Mutating an antibody Fv against a bacterial copper chaperone

The target was a copper chaperone from Pseudomonadota, possibly one domain of a larger protein. The site spanned two helical stretches, His16 to Leu28 and Glu51 to Ser61, and continued through a short loop into the strand from Val65 to Ala68. Much of it consisted of alanines and other aliphatic residues, with charges such as Glu51, Arg56 and Asp60 among them.

Target sequence: MSETLNLKVEGMTCGHCAKAVTGAIQALDSEARVQVDLAAGTVSIEGRVSEQDAVRAITDSGYTVTGAA

Starting Fv: VH: EVQLQQSGAELVRPGASVKLSCTTSGFSITDFFIHWVKQRPEQGLEWIGRLNPFDGETKYDPKFQGKATITVDTSSNTAYLHLSSLTSEDTAVYYCDGYYPGYRLEYWGPGTSVTVSS VL: DIVMTQSPSSLTVTTGEKVTMTCKSSQSLVYKYYNFNFLTWYQQKPGQSPKLLIYWADTRYSGVPDRFTGSGSGTDFTLSISGVQAEDLAVYYCQNHGPKLFTFGAGTKLELK

In silico complex, binder last:
Amino acid sequence: MSETLNLKVEGMTCGHCAKAVTGAIQALDSEARVQVDLAAGTVSIEGRVSEQDAVRAITDSGYTVTGAA
Amino acid sequence: EVQLQQSGAELVRPGASVKLSCTTSGFSITDFFIHWVKQRPEQGLEWIGRLNPFDGETKYDPKFQGKATITVDTSSNTAYLHLSSLTSEDTAVYYCDGYYPGYRLEYWGPGTSVTVSS
Amino acid sequence: DIVMTQSPSSLTVTTGEKVTMTCKSSQSLVYKYYNFNFLTWYQQKPGQSPKLLIYWADTRYSGVPDRFTGSGSGTDFTLSISGVQAEDLAVYYCQNHGPKLFTFGAGTKLELK
């Protein structure tokens, strides 16, 4: 799935985490579809956001991206 | 074109509290991280704290824990800095600084002068 | 706690010269998984609010002239101004820009002549 980013993310410990990650990504691409799996510690992003920009946005929200999933 | 507007100068007595405001003009404050920065006369910049617009979380420099509280009212496009138990060390200009994710947009307010005088 | 140390505290140069100033962090600012750095540079002209120049250590903010260059990684960072102009009279601040703390350095004052 070259059009979908899948990222491993640490530090997402509460329900507000999904909202924060989703909001930050959609600020970069309002059409992005974001799925956050808190149990797996993963974020799936379908849209026009580059991996670098996604990583930086998630990191600005206070979470750690440890790699591609 | 687009600016942050800040409330007017404050002259207050020791022990009082003050609430400073920062209002967007020409854009919505939604999606902006809001920082507050202190600058004492002829001194450098000191970071006070930041509000994350997406989850409402705030973070503060340890020196300002218990001194400063940052809030936002998105319906009025206004962020606030509340300073309590004022002393002469609180005499400074207080700036708001807003930035959008990815540094796509970044704006500073003009600053609000607070003078704490007995 | 993080300490940001800027040097020199002031510089005097003539227009057209190259200026280099440094910023040192007590902790690494590199994001080790993707190799970018949590460092911003600001310009504050006399009587004005600060303005963003550089973010992520090496990326110019929109509208910032090419003569401003940020570099460095980890704990050691540099702001260079090639061909200094009269309008560059200012204090320049570095800041650790997240993700947890946002500490400023003490500033480097640029004086002309």

All structures and effects on binding described here came from computation, not experiment. Antibody residues are marked HC (heavy chain) or LC (light chain), unmarked residues belong to the target, and numbering is sequential along each chain.

In the starting design, which was the first lead, HC Phe54 lay across Ala20, Gly23, Ala24 and Ala27. HC Tyr100 and HC Arg104 hydrogen-bonded to the backbone of Ala27 and Leu28, respectively. Aromatic residues of CDR-L1 covered the second helix and the strand, while LC Trp56 rested against Arg56.

The first mutant, HC D31E with LC Y33N, was predicted to bind far more weakly than the start. HC Asp31 had only grazed Ala27, whereas LC Tyr33 had packed against Thr64 and Thr66. Asparagine offers much less surface than tyrosine, which may have mattered, but no reliable pose emerged to test that idea.

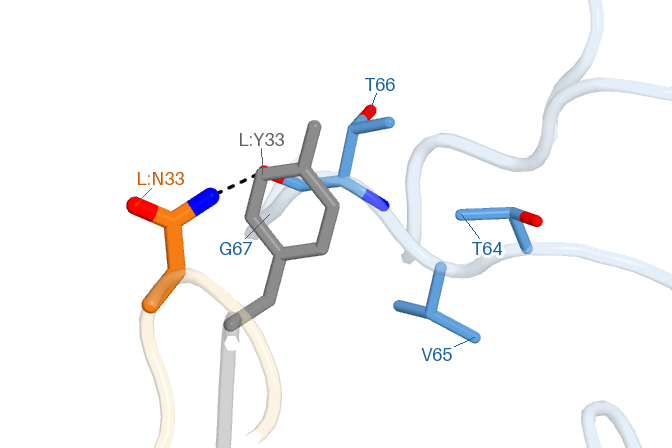
LC Y33N beside Thr64, Val65, Thr66 and Gly67, with the old side chain gray, the new one orange and target residues blue. Each close-up shows one of several predicted models, with close polar atoms joined by dashes; the text follows the consensus of the predictions, so the two can differ.

LC Y31R/F38I was predicted to boost binding. LC Tyr31 had touched Val55, Thr59 and Thr64 and hydrogen-bonded to the Val65 backbone; the arginine kept only Thr59. LC Ile38 merely brushed Thr59, where the phenylalanine had packed. Meanwhile LC Tyr33 left Thr64, reached Val55 and gained a hydrogen bond to Glu51, and LC Tyr34 lost Val65. Since both mutated positions gave up contacts, the benefit may have come from this resettling of CDR-L1. The mutant became the current lead.

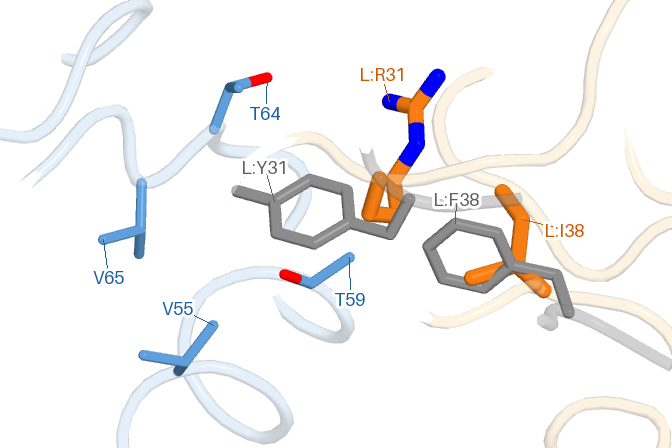
LC Y31R/F38I with Val55, Thr59, Thr64 and Val65.

With HC N52F and LC F36K, predicted affinity decreased sharply. The Fv adopted a different pose, in which HC Phe52 met Arg33, whereas the asparagine had lightly touched Ala20 and Ser61. LC Phe36 had packed on Arg56 and Thr59, but the lysine found no stable partner. A positive charge in place of a ring beside Arg56 was plausibly unfavorable, though the added HC bulk could also have displaced the Fv.

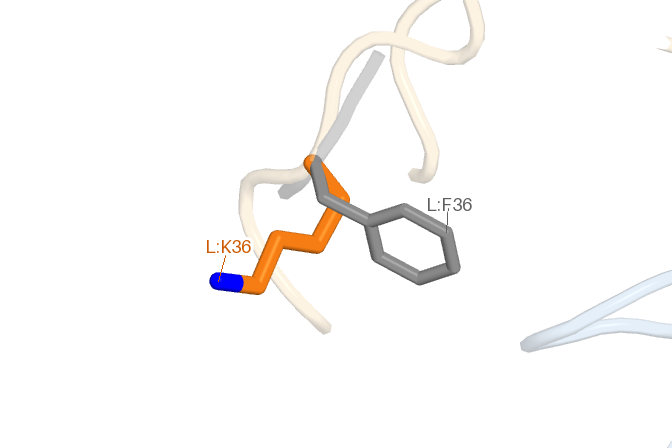
LC F36K, with the old binder laid onto the new pose and no target residue near enough to draw.

Pairing HC E57T with LC F36I made the modelled interaction much weaker. HC Glu57 had been marginal, just reaching His16, so suspicion fell more on losing the LC Phe36 ring from Arg56 and Thr59. Isoleucine is hydrophobic but has no flat face to lay along an arginine. The pose was too uncertain to confirm this.

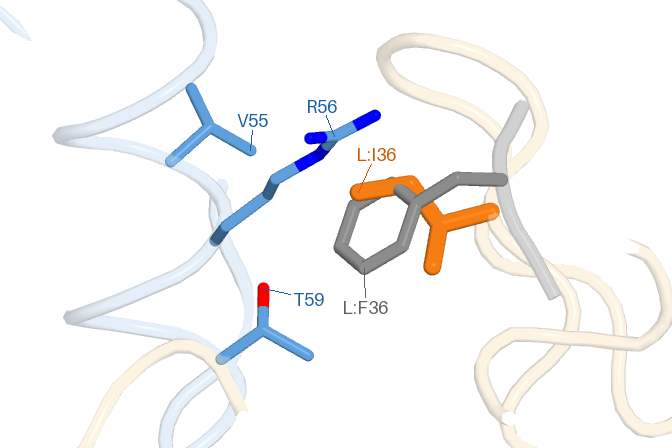
LC F36I with Val55, Arg56 and Thr59.

HC D31L/F54I ranked far lower than the current lead. HC Asp31 had contacted Ala27, and HC Phe54 had covered the patch from Ala20 to Ala27. Alanines and glycine leave a helix face flat and exposed, which probably suited a broad ring better than a branched chain. No dependable pose was obtained.

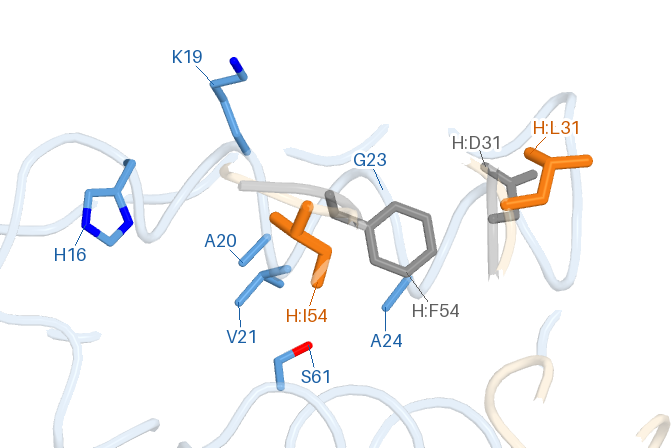
HC D31L/F54I laid onto the earlier design's pose, near target residues including Ala20, Gly23 and Ala24.

HC Y100I with LC Y33F was predicted to diminish binding greatly. HC Ile100 still packed on Ala27 but could not make the tyrosine's hydrogen bond to its backbone. LC Phe33 spread further along the strand, to Thr66 and Ala68, yet lost the bond to Glu51. HC Pro101 traded Leu28 for Ala24 and Ala57, and HC Asp31 left Ala27. The extra packing apparently did not make up for the missing hydroxyl groups.

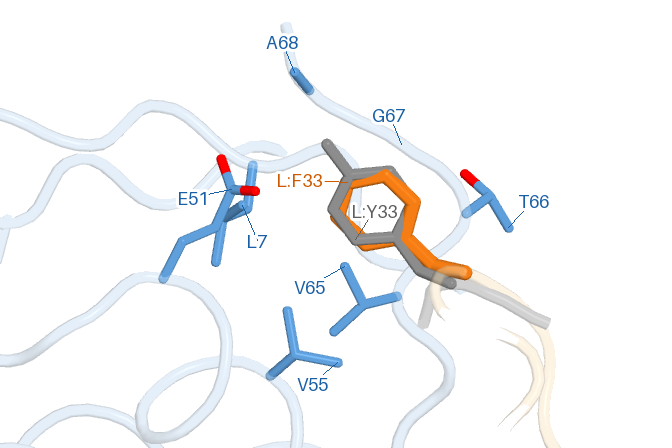
LC Y33F among target residues including Glu51, Val55 and Val65 to Ala68.

For HC G102L with LC Y34R, predicted affinity increased. HC Gly102 had scarcely reached Leu28 and Asp60, while the leucine packed against Leu28, Asp53, Arg56 and Ala57, bridging the two helices. LC Tyr34 had hydrogen-bonded to Glu51 and packed on it, Gln52 and Val55; the arginine exchanged all this for a salt bridge with Glu51. HC Pro101 lost Ala27, and HC Arg104 lost its bond to the Leu28 backbone. The filled space, the charge pair or both presumably outweighed those losses, and this mutant became the current lead.

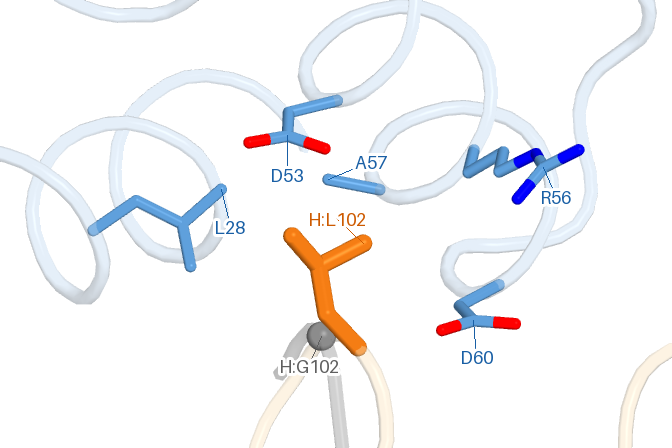
HC G102L with Leu28, Asp53, Arg56, Ala57 and Asp60.

HC Y103D/R104I was predicted to bind much more weakly. HC Tyr103 had skimmed Asp60, and HC Arg104 had packed on Leu28. Adding a carboxylate and removing a positive charge near Asp53 and Asp60 may have caused repulsion, although the model could not place this mutant with confidence.

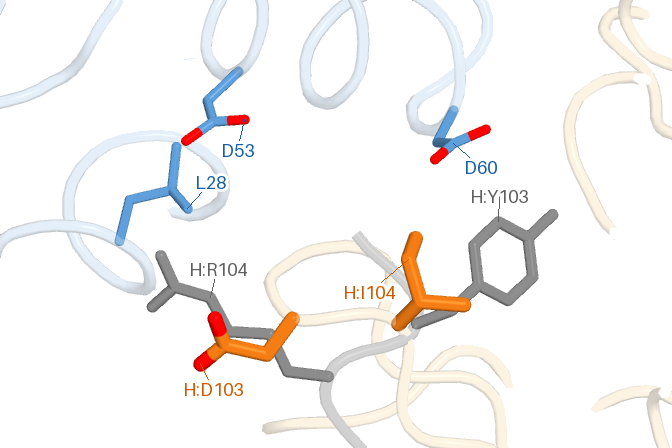
HC Y103D/R104I with Leu28, Asp53 and Asp60.

HC Y100F and LC F36Y together lowered predicted affinity steeply, although one only removed a hydroxyl and the other added one. HC Phe100 lost both the hydrogen bond and the packing at Ala27. LC Tyr36 kept Val55 but let go of Arg56 and Thr59. HC Leu102 also lost its grip on the second helix, while LC Tyr33 picked up Leu7 and Ala68. Keeping both rings was not enough to preserve the fit.

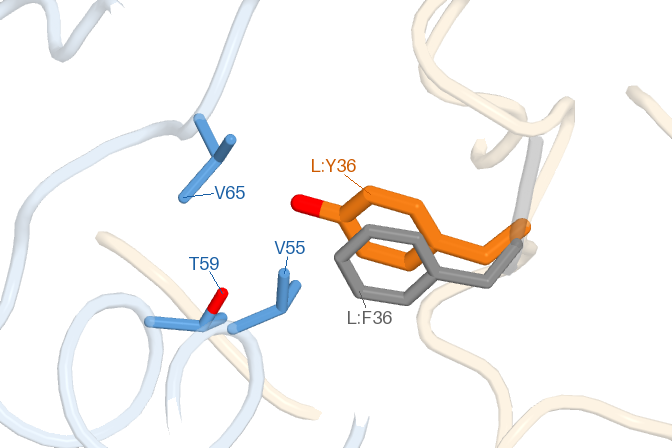
LC F36Y with Val55, Thr59 and Val65, the old binder laid onto the new pose.

The mutant carrying HC D55F and LC Y33S ranked much lower. HC Asp55 had sat against His16 and Ala20, and LC Tyr33 had bonded to Glu51 while covering Val55 and the strand. Serine retains a hydroxyl but is probably too short to do both jobs, and the phenylalanine may have crowded the first helix. No trustworthy pose was available to distinguish these effects.

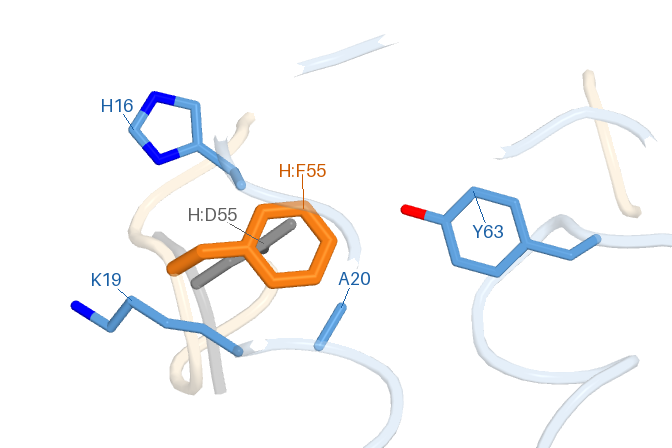
HC D55F laid onto the earlier design's pose, with His16, Lys19, Ala20 and Tyr63.

After HC Y100I/R104S, the modelled interaction became far weaker. Neither new side chain held a steady contact, so the hydrogen bond to Ala27 and the packing on Leu28 disappeared. The pose shifted, and HC Leu102 lost Ala57. The two original residues may have helped brace CDR-H3 against the end of the first helix.

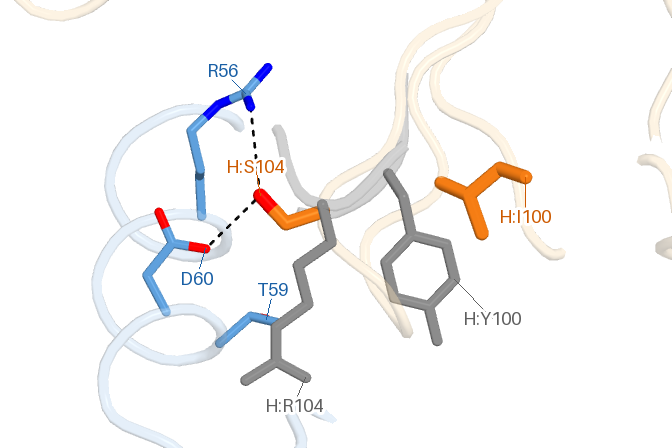
HC Y100I/R104S with Arg56, Thr59 and Asp60, the old binder laid onto the new pose.

HC R50L with LC I38L was predicted to diminish binding markedly. At LC position 38, leucine touched Thr59 as faintly as isoleucine had. The clearer change was that HC Leu50 could not replace the arginine's hydrogen bond to the Asp60 backbone. The pose moved, separating HC Phe33 from Asp60, HC Phe54 from Ala27 and HC Asp55 from Ala20, which suggested that this bond helped position the HC.

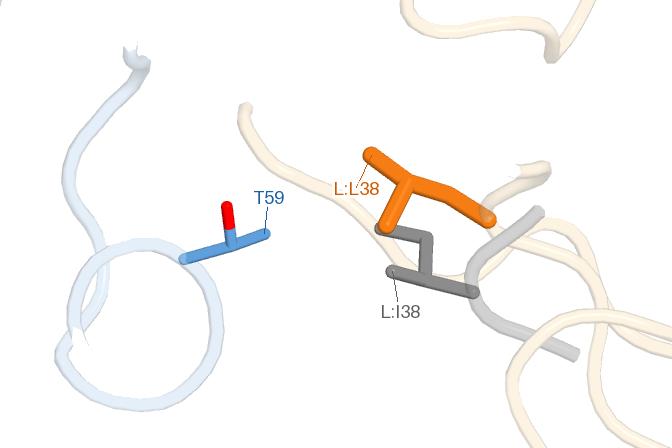
LC I38L beside Thr59.

Combining HC F54Q with LC P99L brought a large decrease in predicted affinity. HC Phe54 had covered the alanine-rich patch, and LC Pro99 had rested on Gly62. Polar glutamine seemed a poor match for that patch, and replacing proline could have reshaped CDR-L3, but the resulting pose was unreliable.

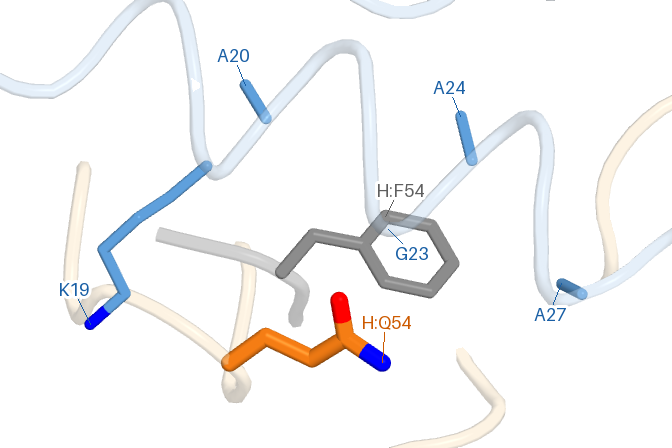
HC F54Q laid onto the earlier design's pose, with Lys19, Ala20, Gly23, Ala24 and Ala27.

LC F36E/W56D was predicted to bind far more weakly. Both rings had packed against Arg56, and LC Phe36 also against Val55 and Thr59. Acids might seem natural partners for an arginine, yet no convincing pose formed. Aromatic cover of this stretch probably mattered more than opposite charge.

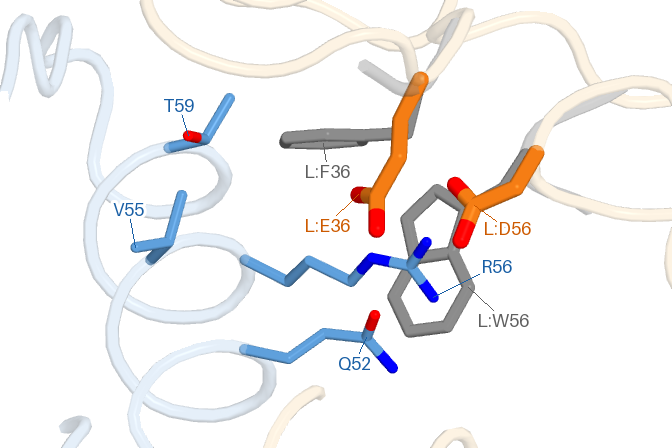
LC F36E/W56D laid onto the earlier design's pose, with Gln52, Val55, Arg56 and Thr59.

HC Y100L/L102G ranked well below the current lead. HC Leu100 made only glancing contact with Ala27, without the hydrogen bond. The restored glycine bonded to Asp60 through its backbone but gave up the leucine's packing across both helices. HC Pro101 reached Ala57, apparently too little to compensate.

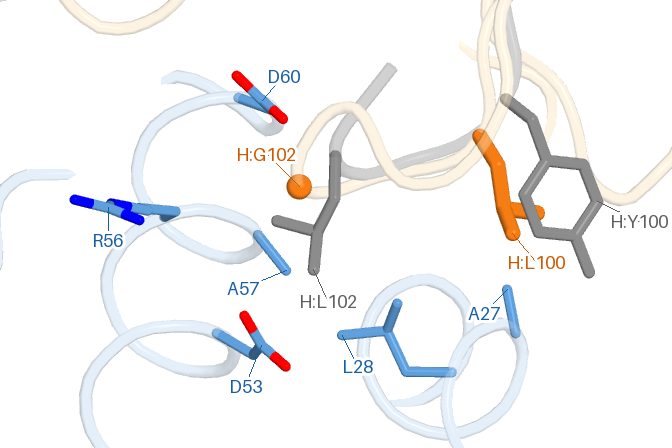
HC Y100L/L102G with Ala27, Leu28, Asp53, Arg56, Ala57 and Asp60.

The best design overall carried HC G102L and LC Y31R/Y34R/F38I. It ranked far higher than the start, and its interface was predicted with confidence.

Final Fv: VH: EVQLQQSGAELVRPGASVKLSCTTSGFSITDFFIHWVKQRPEQGLEWIGRLNPFDGETKYDPKFQGKATITVDTSSNTAYLHLSSLTSEDTAVYYCDGYYPLYRLEYWGPGTSVTVSS VL: DIVMTQSPSSLTVTTGEKVTMTCKSSQSLVRKYRNFNILTWYQQKPGQSPKLLIYWADTRYSGVPDRFTGSGSGTDFTLSISGVQAEDLAVYYCQNHGPKLFTFGAGTKLELK

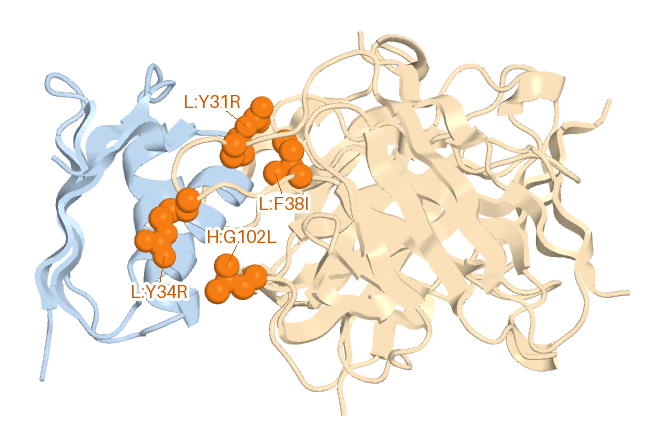
The final complex, target pale blue and binder pale orange, with side chains that differ from the start as orange spheres.

Every mutant changed two residues, so what this target wants from a binder remains an inference at any single position. The predictions favored flat aromatic side chains against its helices: HC Phe54 on the alanine-rich face, and LC Phe36 and LC Trp56 around Arg56. They favored a hydrophobic residue between Leu28 and Ala57, supplied by HC Leu102, with HC Arg104 alongside on Leu28. The preferred polar anchors were HC Tyr100 on the Ala27 backbone, HC Arg50 on the Asp60 backbone, and LC Tyr33 and LC Arg34 on Glu51. Not every ring was needed, since LC positions 31, 34 and 38 gave theirs up in higher-ranking designs. The predictions argued against removing the anchoring hydroxyls, adding a hydroxyl to LC Phe36, or replacing the helix-covering rings with branched, polar or charged side chains.